Researcher: The target is a bacterial DUF1415 domain-containing protein, possibly just one domain of it: MATSHKIIKQTKKWIADVVVACHFCPFAAQVIKEQKVHYEVDTQIAMDGCMDAVLRELIRLDGDNNIETTFLIFPEAFAQFDDFLDLVTLAEKLLKRKGYAGIYQLASFHPLYRFAGSTDSDAANYTNRSVYPMLHLLREASIDKALEHYKNPEDIPAANIAFAQEKGLSSMKTLRESCF

The starting design is a 69-residue minibinder: SLLDYFKRNMGSREARQLYHELMQDVNLYGRSSNRERREERFRKLFREQRDKFGAPLDEEEALRFFREE

The predicted pose of the binder on its target:
């Protein structure tokens, strides 16, 4: 098992070299530059413990305005993408149940991420193929602020797909592997 | 719910994946849009994904559930 420090270091490198460098998320570049990102490593294996971690990190965001956004990393759980999708579904329901809809949102990342209706060999999958399973917990107000001056923020996903496909599967795979 | 509608009409794994991707996209990249534009983005993504899956999903019924989200 890798230490929390190593896990965070690998995750930071992936975000820098893939997400930021390939311009997959304009929000990430800004918050990293401002040093307001919280990285949390949760070694829970059972779903109930992982869900407790999601709630705890949402409460941390509520209580600490110095944290703009959080990456919650699960190095021990969710090796299978299907199990990770279960976590995402439950986390989305938790947001609604706790009255956090409209306040926080989730983005999901996984080593075996595969977009709906896509094949494993689609280079576009690498926009979300992180080193470890993880959730990005975002403040909706922070998203609104980051995208305020974007002319067509709705075009970002298509641009990301086009960039990854143009760069190619082999290149995207090598770039990700350099973050281990 | 929209997720339950998908589950009734396709495999559970595929339904969860479709639900998550549609909602994540709309919630992250459709936020600055008014309600009408937000619904237009949902329709566009839904049609693209429905075509990929070949699933027997009705657009107007899906939109009705989406409005409850």
């Amino acid at each position: 098992m890798a230490t929390s420090h190593k896990i965070i270091k690998q995750t930071k490198k992936w975000i820098a070299d893939v997400v930021v460098a390939c311009h997959f998320c304009p929000f990430a570049a800004q918050v990293i530059k401002e040093q307001k990102v919280h990285y949390e490593v949760d070694t829970q294996i059972a779903m109930d413990g992982c869900m407790d971690a999601v709630l705890r990190e949402l409460i941390r965001l509520d209580g600490d305005n110095n944290i703009e956004t959080t990456f919650l990393i699960f190095p021990e759980a969710f090796a299978q993408f299907d199990d990770f999708l279960d976590l995402v579904t439950l986390a989305e329901k938790l947001l609604k149940r706790k009255g956090y809809a409209g306040i926080y949102q989730l983005a999901s990342f996984h080593p075996l991420y595969r977009f709906a209706g896509s094949t494993d060999s689609d280079a576009a999958n690498y926009t979300n193929r992180s080193v470890y399973p993880m959730l990005h917990l975002l403040r909706e107000a922070s998203i609104d602020k980051a995208l305020e001056h974007y002319k067509n923020p709705e075009d970002i996903p298509a641009a990301n797909i086009a960039f990854a496909q143009e760069k190619g599967l082999s290149s995207m795979k090598t770039l990700r592997e350099s973050c281990f | 719910s929209l997720l339950d509608y998908f589950k009734r009409n396709m495999g559970s794994r595929e339904a969860r994946q479709l639900y998550h991707e549609l909602m994540q996209d709309v919630n992250l990249y459709g936020r600055s849009s008014n309600r009408e534009r937000r619904e237009e983005r949902f329709r566009k993504l839904f049609r693209e994904q429905r075509d990929k899956f070949g699933a027997p999903l009705d657009e107007e019924e899906a939109l009705r559930f989406f409005r409850e989200e």

Where do they meet?

Modeller: The binder's second helix lies across target residues Leu85, Val88, Phe115, Ala116 and Ile143, with help from the following loop and third helix. Acidic target residues border the site, including Asp82, Asp86, Glu140 and Glu154. All structures and outcomes here are computed predictions, untested by experiment.

Researcher: Binder Phe53, in the third helix, rests against target Ala116 and Gly117. What does Phe53 to Ala do?

Modeller: The variant ranks about the same, so the start remains the working design. Alanine makes no lasting target contact, which suggests the ring adds little net benefit here.

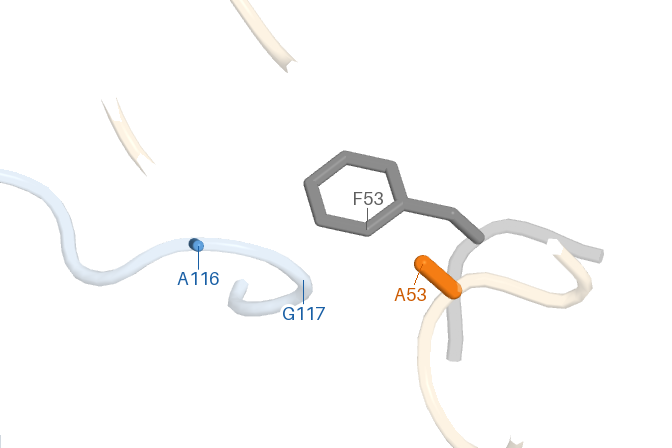
Phe53 to Ala, with the old side chain gray, the new one orange, and target Ala116 and Gly117 blue. Each close-up shows one of several predicted models, with close polar atoms joined by dashes; the text goes by what most predictions agree on, which may be fewer bonds.

Researcher: In the second helix, Glu21 touches target Phe115 and Ala116 and hydrogen-bonds to the latter's backbone. What about Glu21 to Leu?

Modeller: That is a large predicted loss. The binder cannot be placed reliably, so there are no new contacts to interpret. Leucine's inability to make that hydrogen bond may contribute.

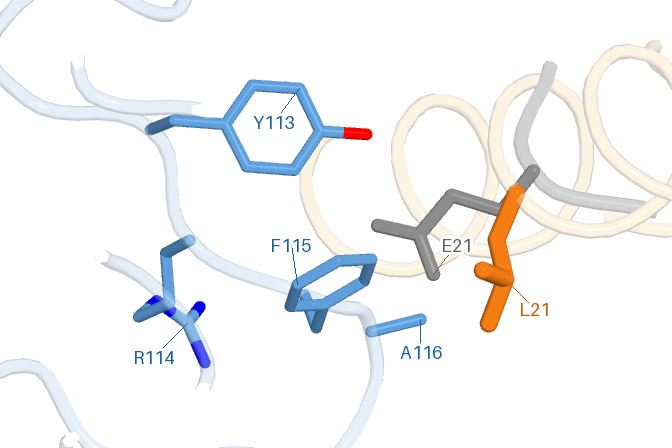
Glu21 to Leu, beside target Phe115 and Ala116.

Researcher: One turn earlier, Gln17 contacts target Leu85 and Ala116 and hydrogen-bonds to the Arg114 backbone. How does Gln17 to Tyr fare?

Modeller: It ranks far better and becomes the working design. Tyrosine nestles among target Phe81, Leu85, Arg114 and Ala116 and hydrogen-bonds to Asp82. The ring probably fills this patch more fully while its hydroxyl suits the acidic edge. Binder Glu14 also gains a salt bridge to target Arg114, though binder His20 loses hydrogen bonds.

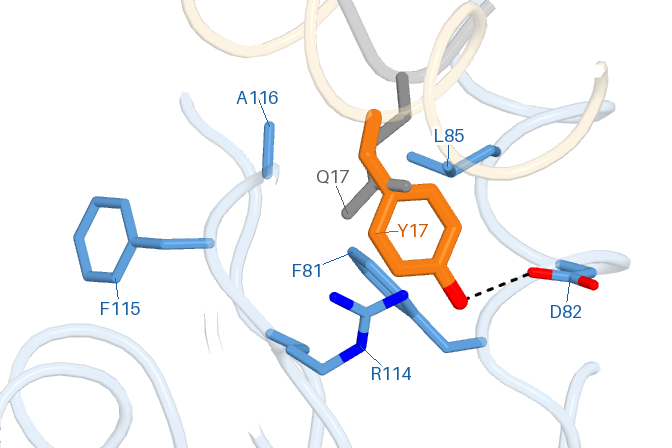
Gln17 to Tyr, with target Phe81, Asp82, Leu85, Arg114 and Ala116.

Researcher: Neighboring Arg16 forms a salt bridge with target Asp86 and a hydrogen bond to the Asp82 backbone. What follows from Arg16 to Gln?

Modeller: The modelled interaction gets weaker. Glutamine touches target Leu85 and hydrogen-bonds to Asp86, but neutral contacts apparently cannot replace the charge pair.

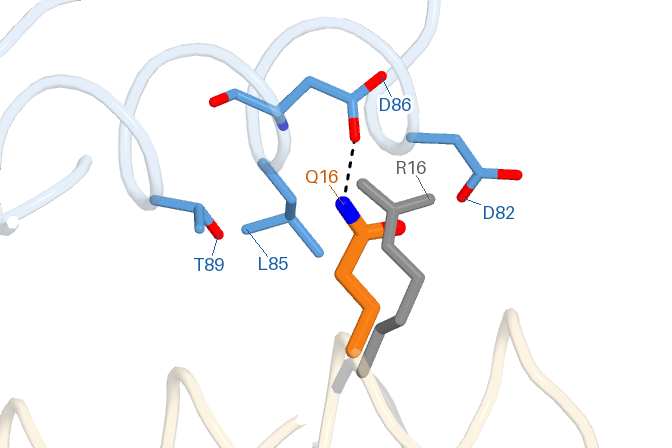
Arg16 to Gln, near target Asp82, Leu85 and Asp86.

Researcher: Late in that helix, Leu28 leans on target Ile143, and its backbone hydrogen-bonds to target Gln105. What about Leu28 to Glu?

Modeller: It is computed to be unfavorable. Glutamate only grazes Gln105 and leaves Ile143, and binder Gln24 loses its bond to the target Ser108 backbone. A charge probably suits this nonpolar spot poorly.

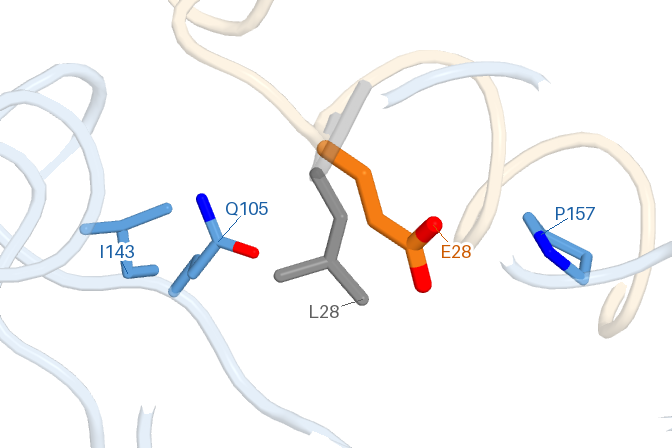
Leu28 to Glu, with target Gln105, Ile143 and Pro157.

Researcher: And Leu28 to Gly, at that same contact with target Ile143?

Modeller: This also ranks worse than the working design. Glycine has no persistent target contact, and binder Gln24 loses its bonds to target Ser108. Leaving Ile143 uncovered is a likely cost, and glycine may also loosen the helix.

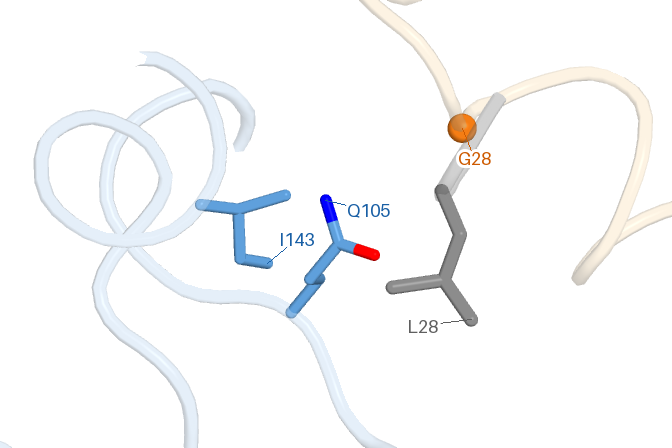
Leu28 to Gly, beside target Gln105 and Ile143.

Researcher: Gln24 itself sits mid-helix, hydrogen-bonding to both the backbone and side chain of target Ser108. How does Gln24 to His compare?

Modeller: It brings a predicted loss. Histidine lies against target Ala107 without those bonds. Its rigid ring presumably cannot reproduce the geometry of glutamine's flexible amide.

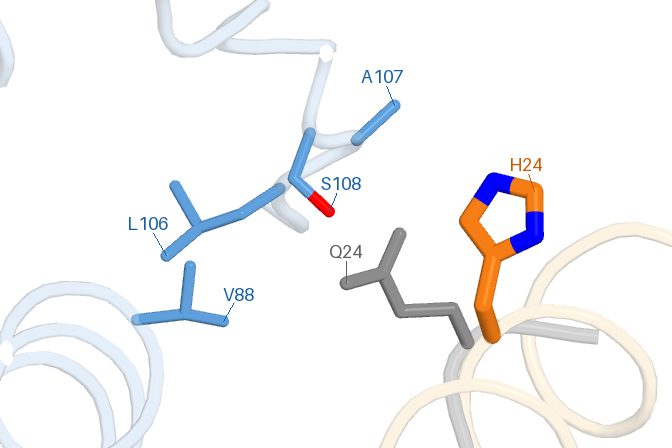
Gln24 to His, near target Ala107 and Ser108.

Researcher: Back at the partner of target Asp86 and the Asp82 backbone, what does Arg16 to Glu do?

Modeller: The variant ranks worse. Glutamate puts a negative charge near Asp86, probably turning attraction into repulsion. Together with the glutamine variant, this suggests positive charge matters here.

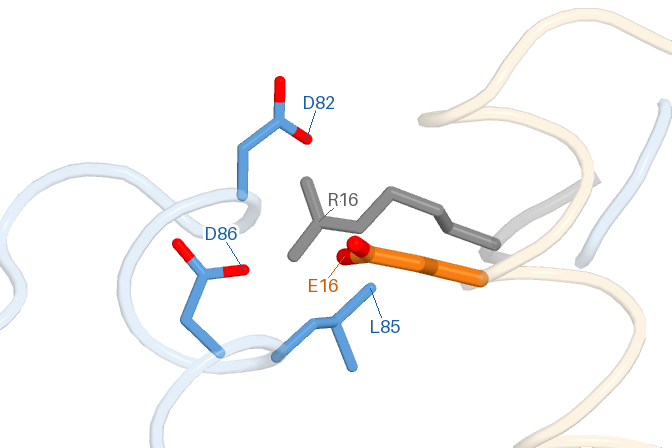
Arg16 to Glu, with target Asp82, Leu85 and Asp86.

Researcher: What about Leu28 to Val, where leucine meets target Ile143 and Gln105?

Modeller: The ranking is essentially unchanged, and leucine stays. Valine loses the backbone bond to Gln105 but still reaches Ile143, which seems to be the more important contact.

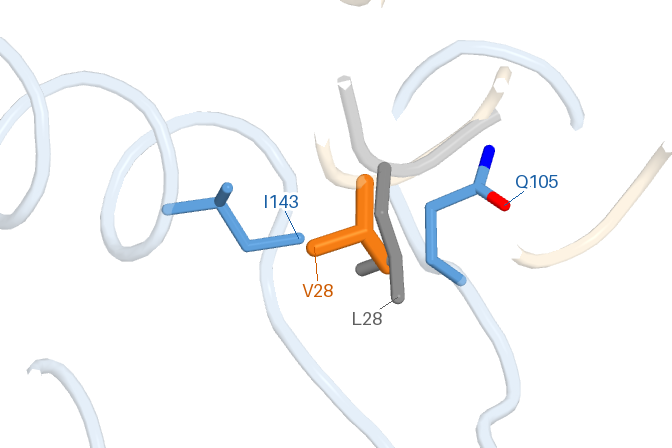
Leu28 to Val, beside target Gln105 and Ile143.

Researcher: Early in the second helix, Arg13 makes a salt bridge with target Asp82. What happens with Arg13 to Tyr?

Modeller: The modelled interaction gets much weaker. Tyrosine rests against Asp82 without a charge pair, while binder Glu14 loses its links to target Arg114 and Gly117, and binder Leu18 leaves target Ala116. Disturbance of these neighbors by the bulky ring may matter more than the missing bridge.

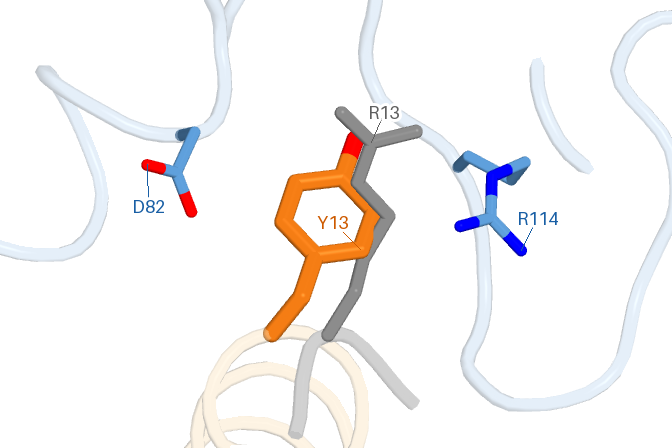
Arg13 to Tyr, near target Asp82 and Arg114.

Researcher: Binder Glu14 pairs with target Arg114 and hydrogen-bonds to the Gly117 backbone. How does Glu14 to Gly fare?

Modeller: The edit is computed to be unfavorable. Both links disappear, and binder Leu18 and Tyr29 lose some packing. The acid likely helps anchor the helix to this target loop, although glycine's flexibility could contribute too.

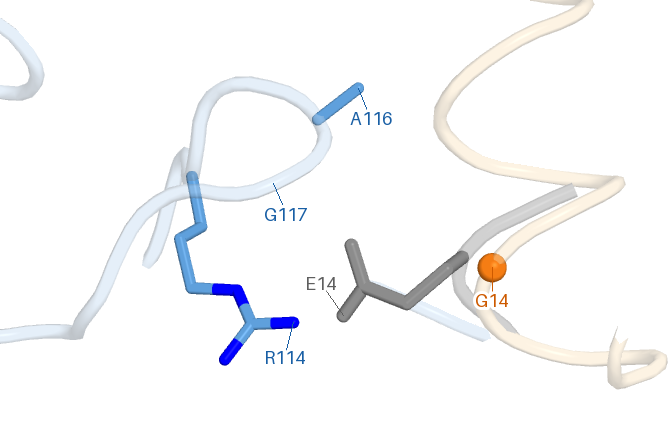
Glu14 to Gly, with target Arg114, Ala116 and Gly117.

Researcher: In the third helix, Arg41 lies against target Glu154 and hydrogen-bonds to its backbone. What about Arg41 to Val?

Modeller: That is a predicted gain, and Val41 joins Tyr17 in the working design. Valine still touches Glu154, without the hydrogen bond. Binder Tyr17, Asp25 and Arg31 gain packing against target Asp82, Pro157 and Glu140, respectively, while backbone bonds to target Gln105 drop out. A compact side chain may let the binder settle differently, but the contacts give no clear explanation.

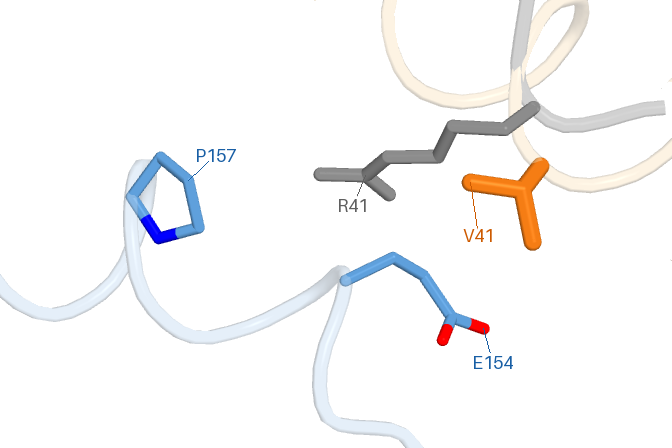
Arg41 to Val, beside target Glu154 and Pro157.

Researcher: In this working design, Arg13 still pairs with target Asp82. What does Arg13 to Val do?

Modeller: It ranks about level, so arginine stays. Valine merely brushes target Arg114. The salt bridge thus appears dispensable, which supports bulk or shape as the trouble with tyrosine.

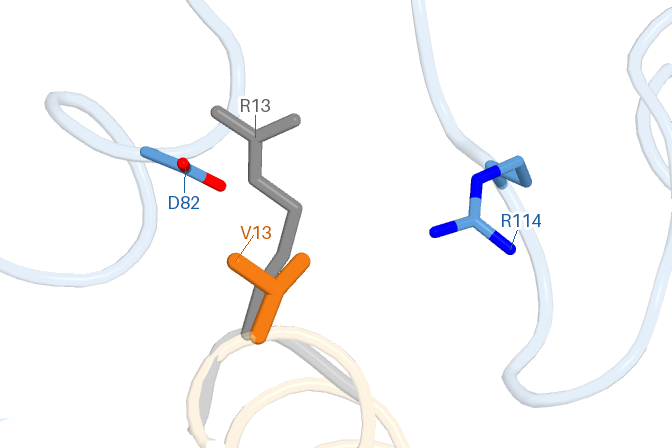
Arg13 to Val, near target Asp82 and Arg114.

Researcher: Binder Phe53 still contacts target Ala116 and Gly117. How does Phe53 to Ala fare with Tyr17 and Val41 in place?

Modeller: Now the modelled interaction gets stronger, and the edit enters the working design. Alanine touches Ala116, as does binder Leu18. Binder His20 gains a hydrogen bond to target Ser108, and binder Lys44 meets target Asp155. Removing the ring may allow a closer fit in this setting. The same edit is neutral in the starting design, so its value appears to depend on the other residues.

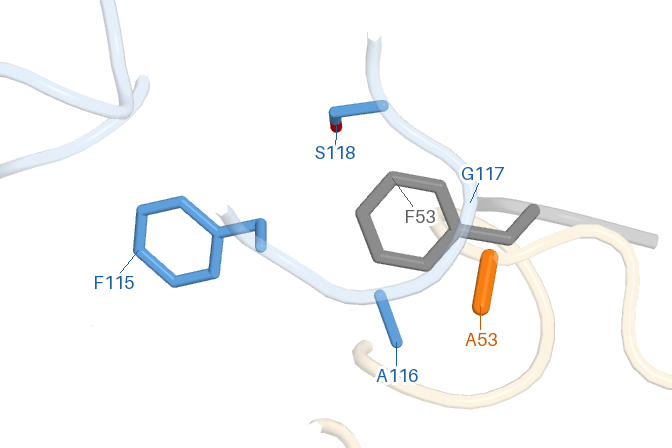
Phe53 to Ala, with target Phe115, Ala116, Gly117 and Ser118.

Researcher: Binder Leu28 now touches only target Ile143. What about Leu28 to Gln?

Modeller: There is no appreciable predicted change, and leucine stays. Glutamine keeps the Ile143 contact. Across this position, the variants that preserve that contact hold their rank, suggesting that an uncharged side chain able to reach it is enough.

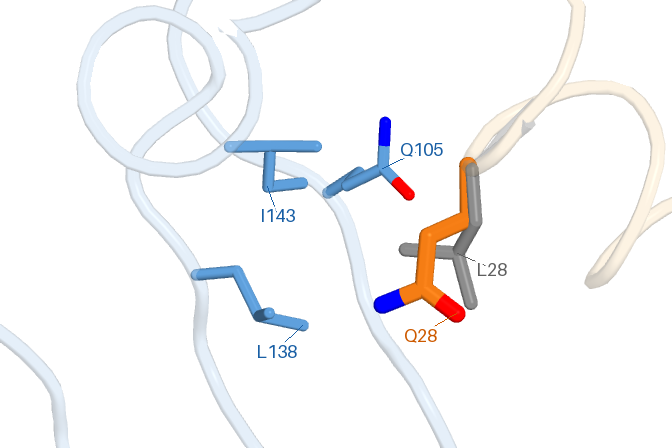
Leu28 to Gln, near target Gln105, Leu138 and Ile143.

Researcher: And Arg13 to Lys, at the salt bridge with target Asp82?

Modeller: It is computed to be neutral and is not carried forward. Lysine keeps the bridge but sits near the like charge of target Arg114. As with valine, charge here seems to matter little.

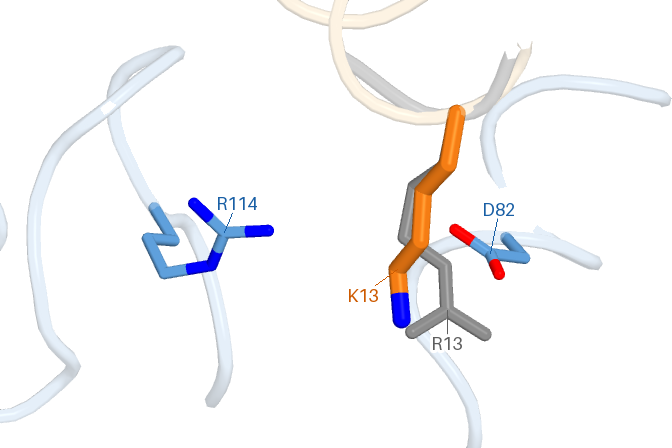
Arg13 to Lys, beside target Asp82 and Arg114.

Researcher: In the binder's loop, Arg31 contacts target Glu140 and Ile143 and forms salt bridges with Glu140 and Asp144. How does Arg31 to His compare?

Modeller: The two rank about equally, so arginine remains. Histidine touches the same target residues and hydrogen-bonds to Asp144, which may offset the lost bridges.

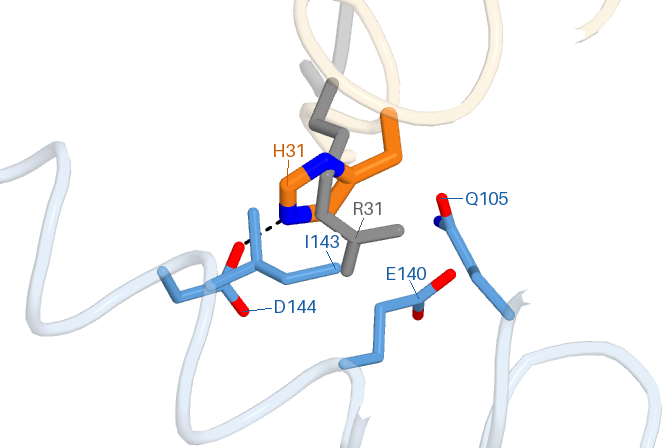
Arg31 to His, with target Glu140, Ile143 and Asp144.

Researcher: Asp25, in the binder's second helix, rests against target Pro157. What does Asp25 to Leu do?

Modeller: The modelled interaction holds steady, and aspartate stays. Leucine touches the same proline, so extra hydrophobicity apparently adds little there.

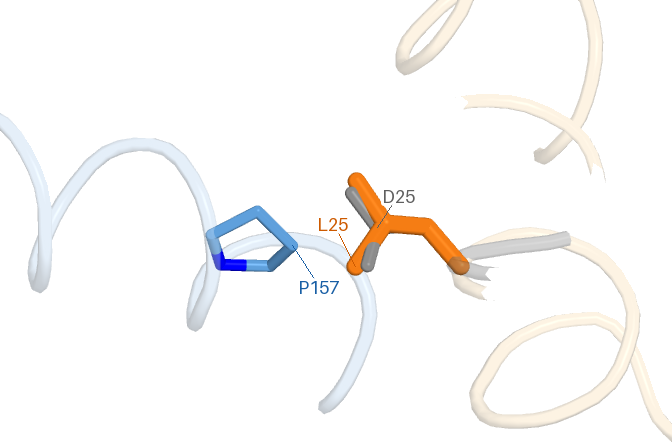
Asp25 to Leu, beside target Pro157.

Researcher: Which design ranks best overall?

Modeller: The one combining Gln17 to Tyr, Arg41 to Val and Phe53 to Ala. It ranks far better than the start, and its interface is predicted with confidence: SLLDYFKRNMGSREARYLYHELMQDVNLYGRSSNRERREEVFRKLFREQRDKAGAPLDEEEALRFFREE

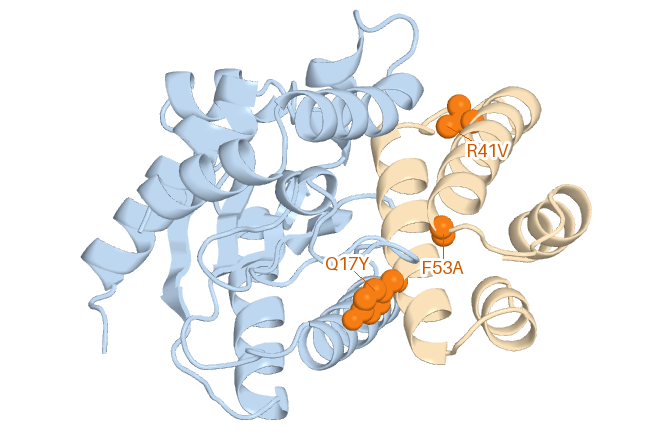
The whole final complex, with the target pale blue, the binder pale orange, and the changed side chains Tyr17, Val41 and Ala53 as orange spheres.

Researcher: What does this target want from a binder?

Modeller: The predictions favor an interface carried by the binder's second helix. They prefer tyrosine at 17 for the target patch around Phe81 and Leu85, a positive charge at 16 for target Asp86, and glutamate at 14 for target Arg114. They also favor keeping Glu21, which ends up hydrogen-bonded to target Tyr113, and Gln24, whose amide meets target Ser108. Position 28 suits an uncharged side chain that reaches target Ile143.

On the binder's third helix, they favor valine at 41 and, with Tyr17 and Val41 present, alanine at 53. There is latitude for valine or lysine at 13, leucine at 25 and histidine at 31. The predictions argue against tyrosine at 13, glycine at 14 or 28, glutamate at 16 or 28, glutamine at 16, leucine at 21 and histidine at 24.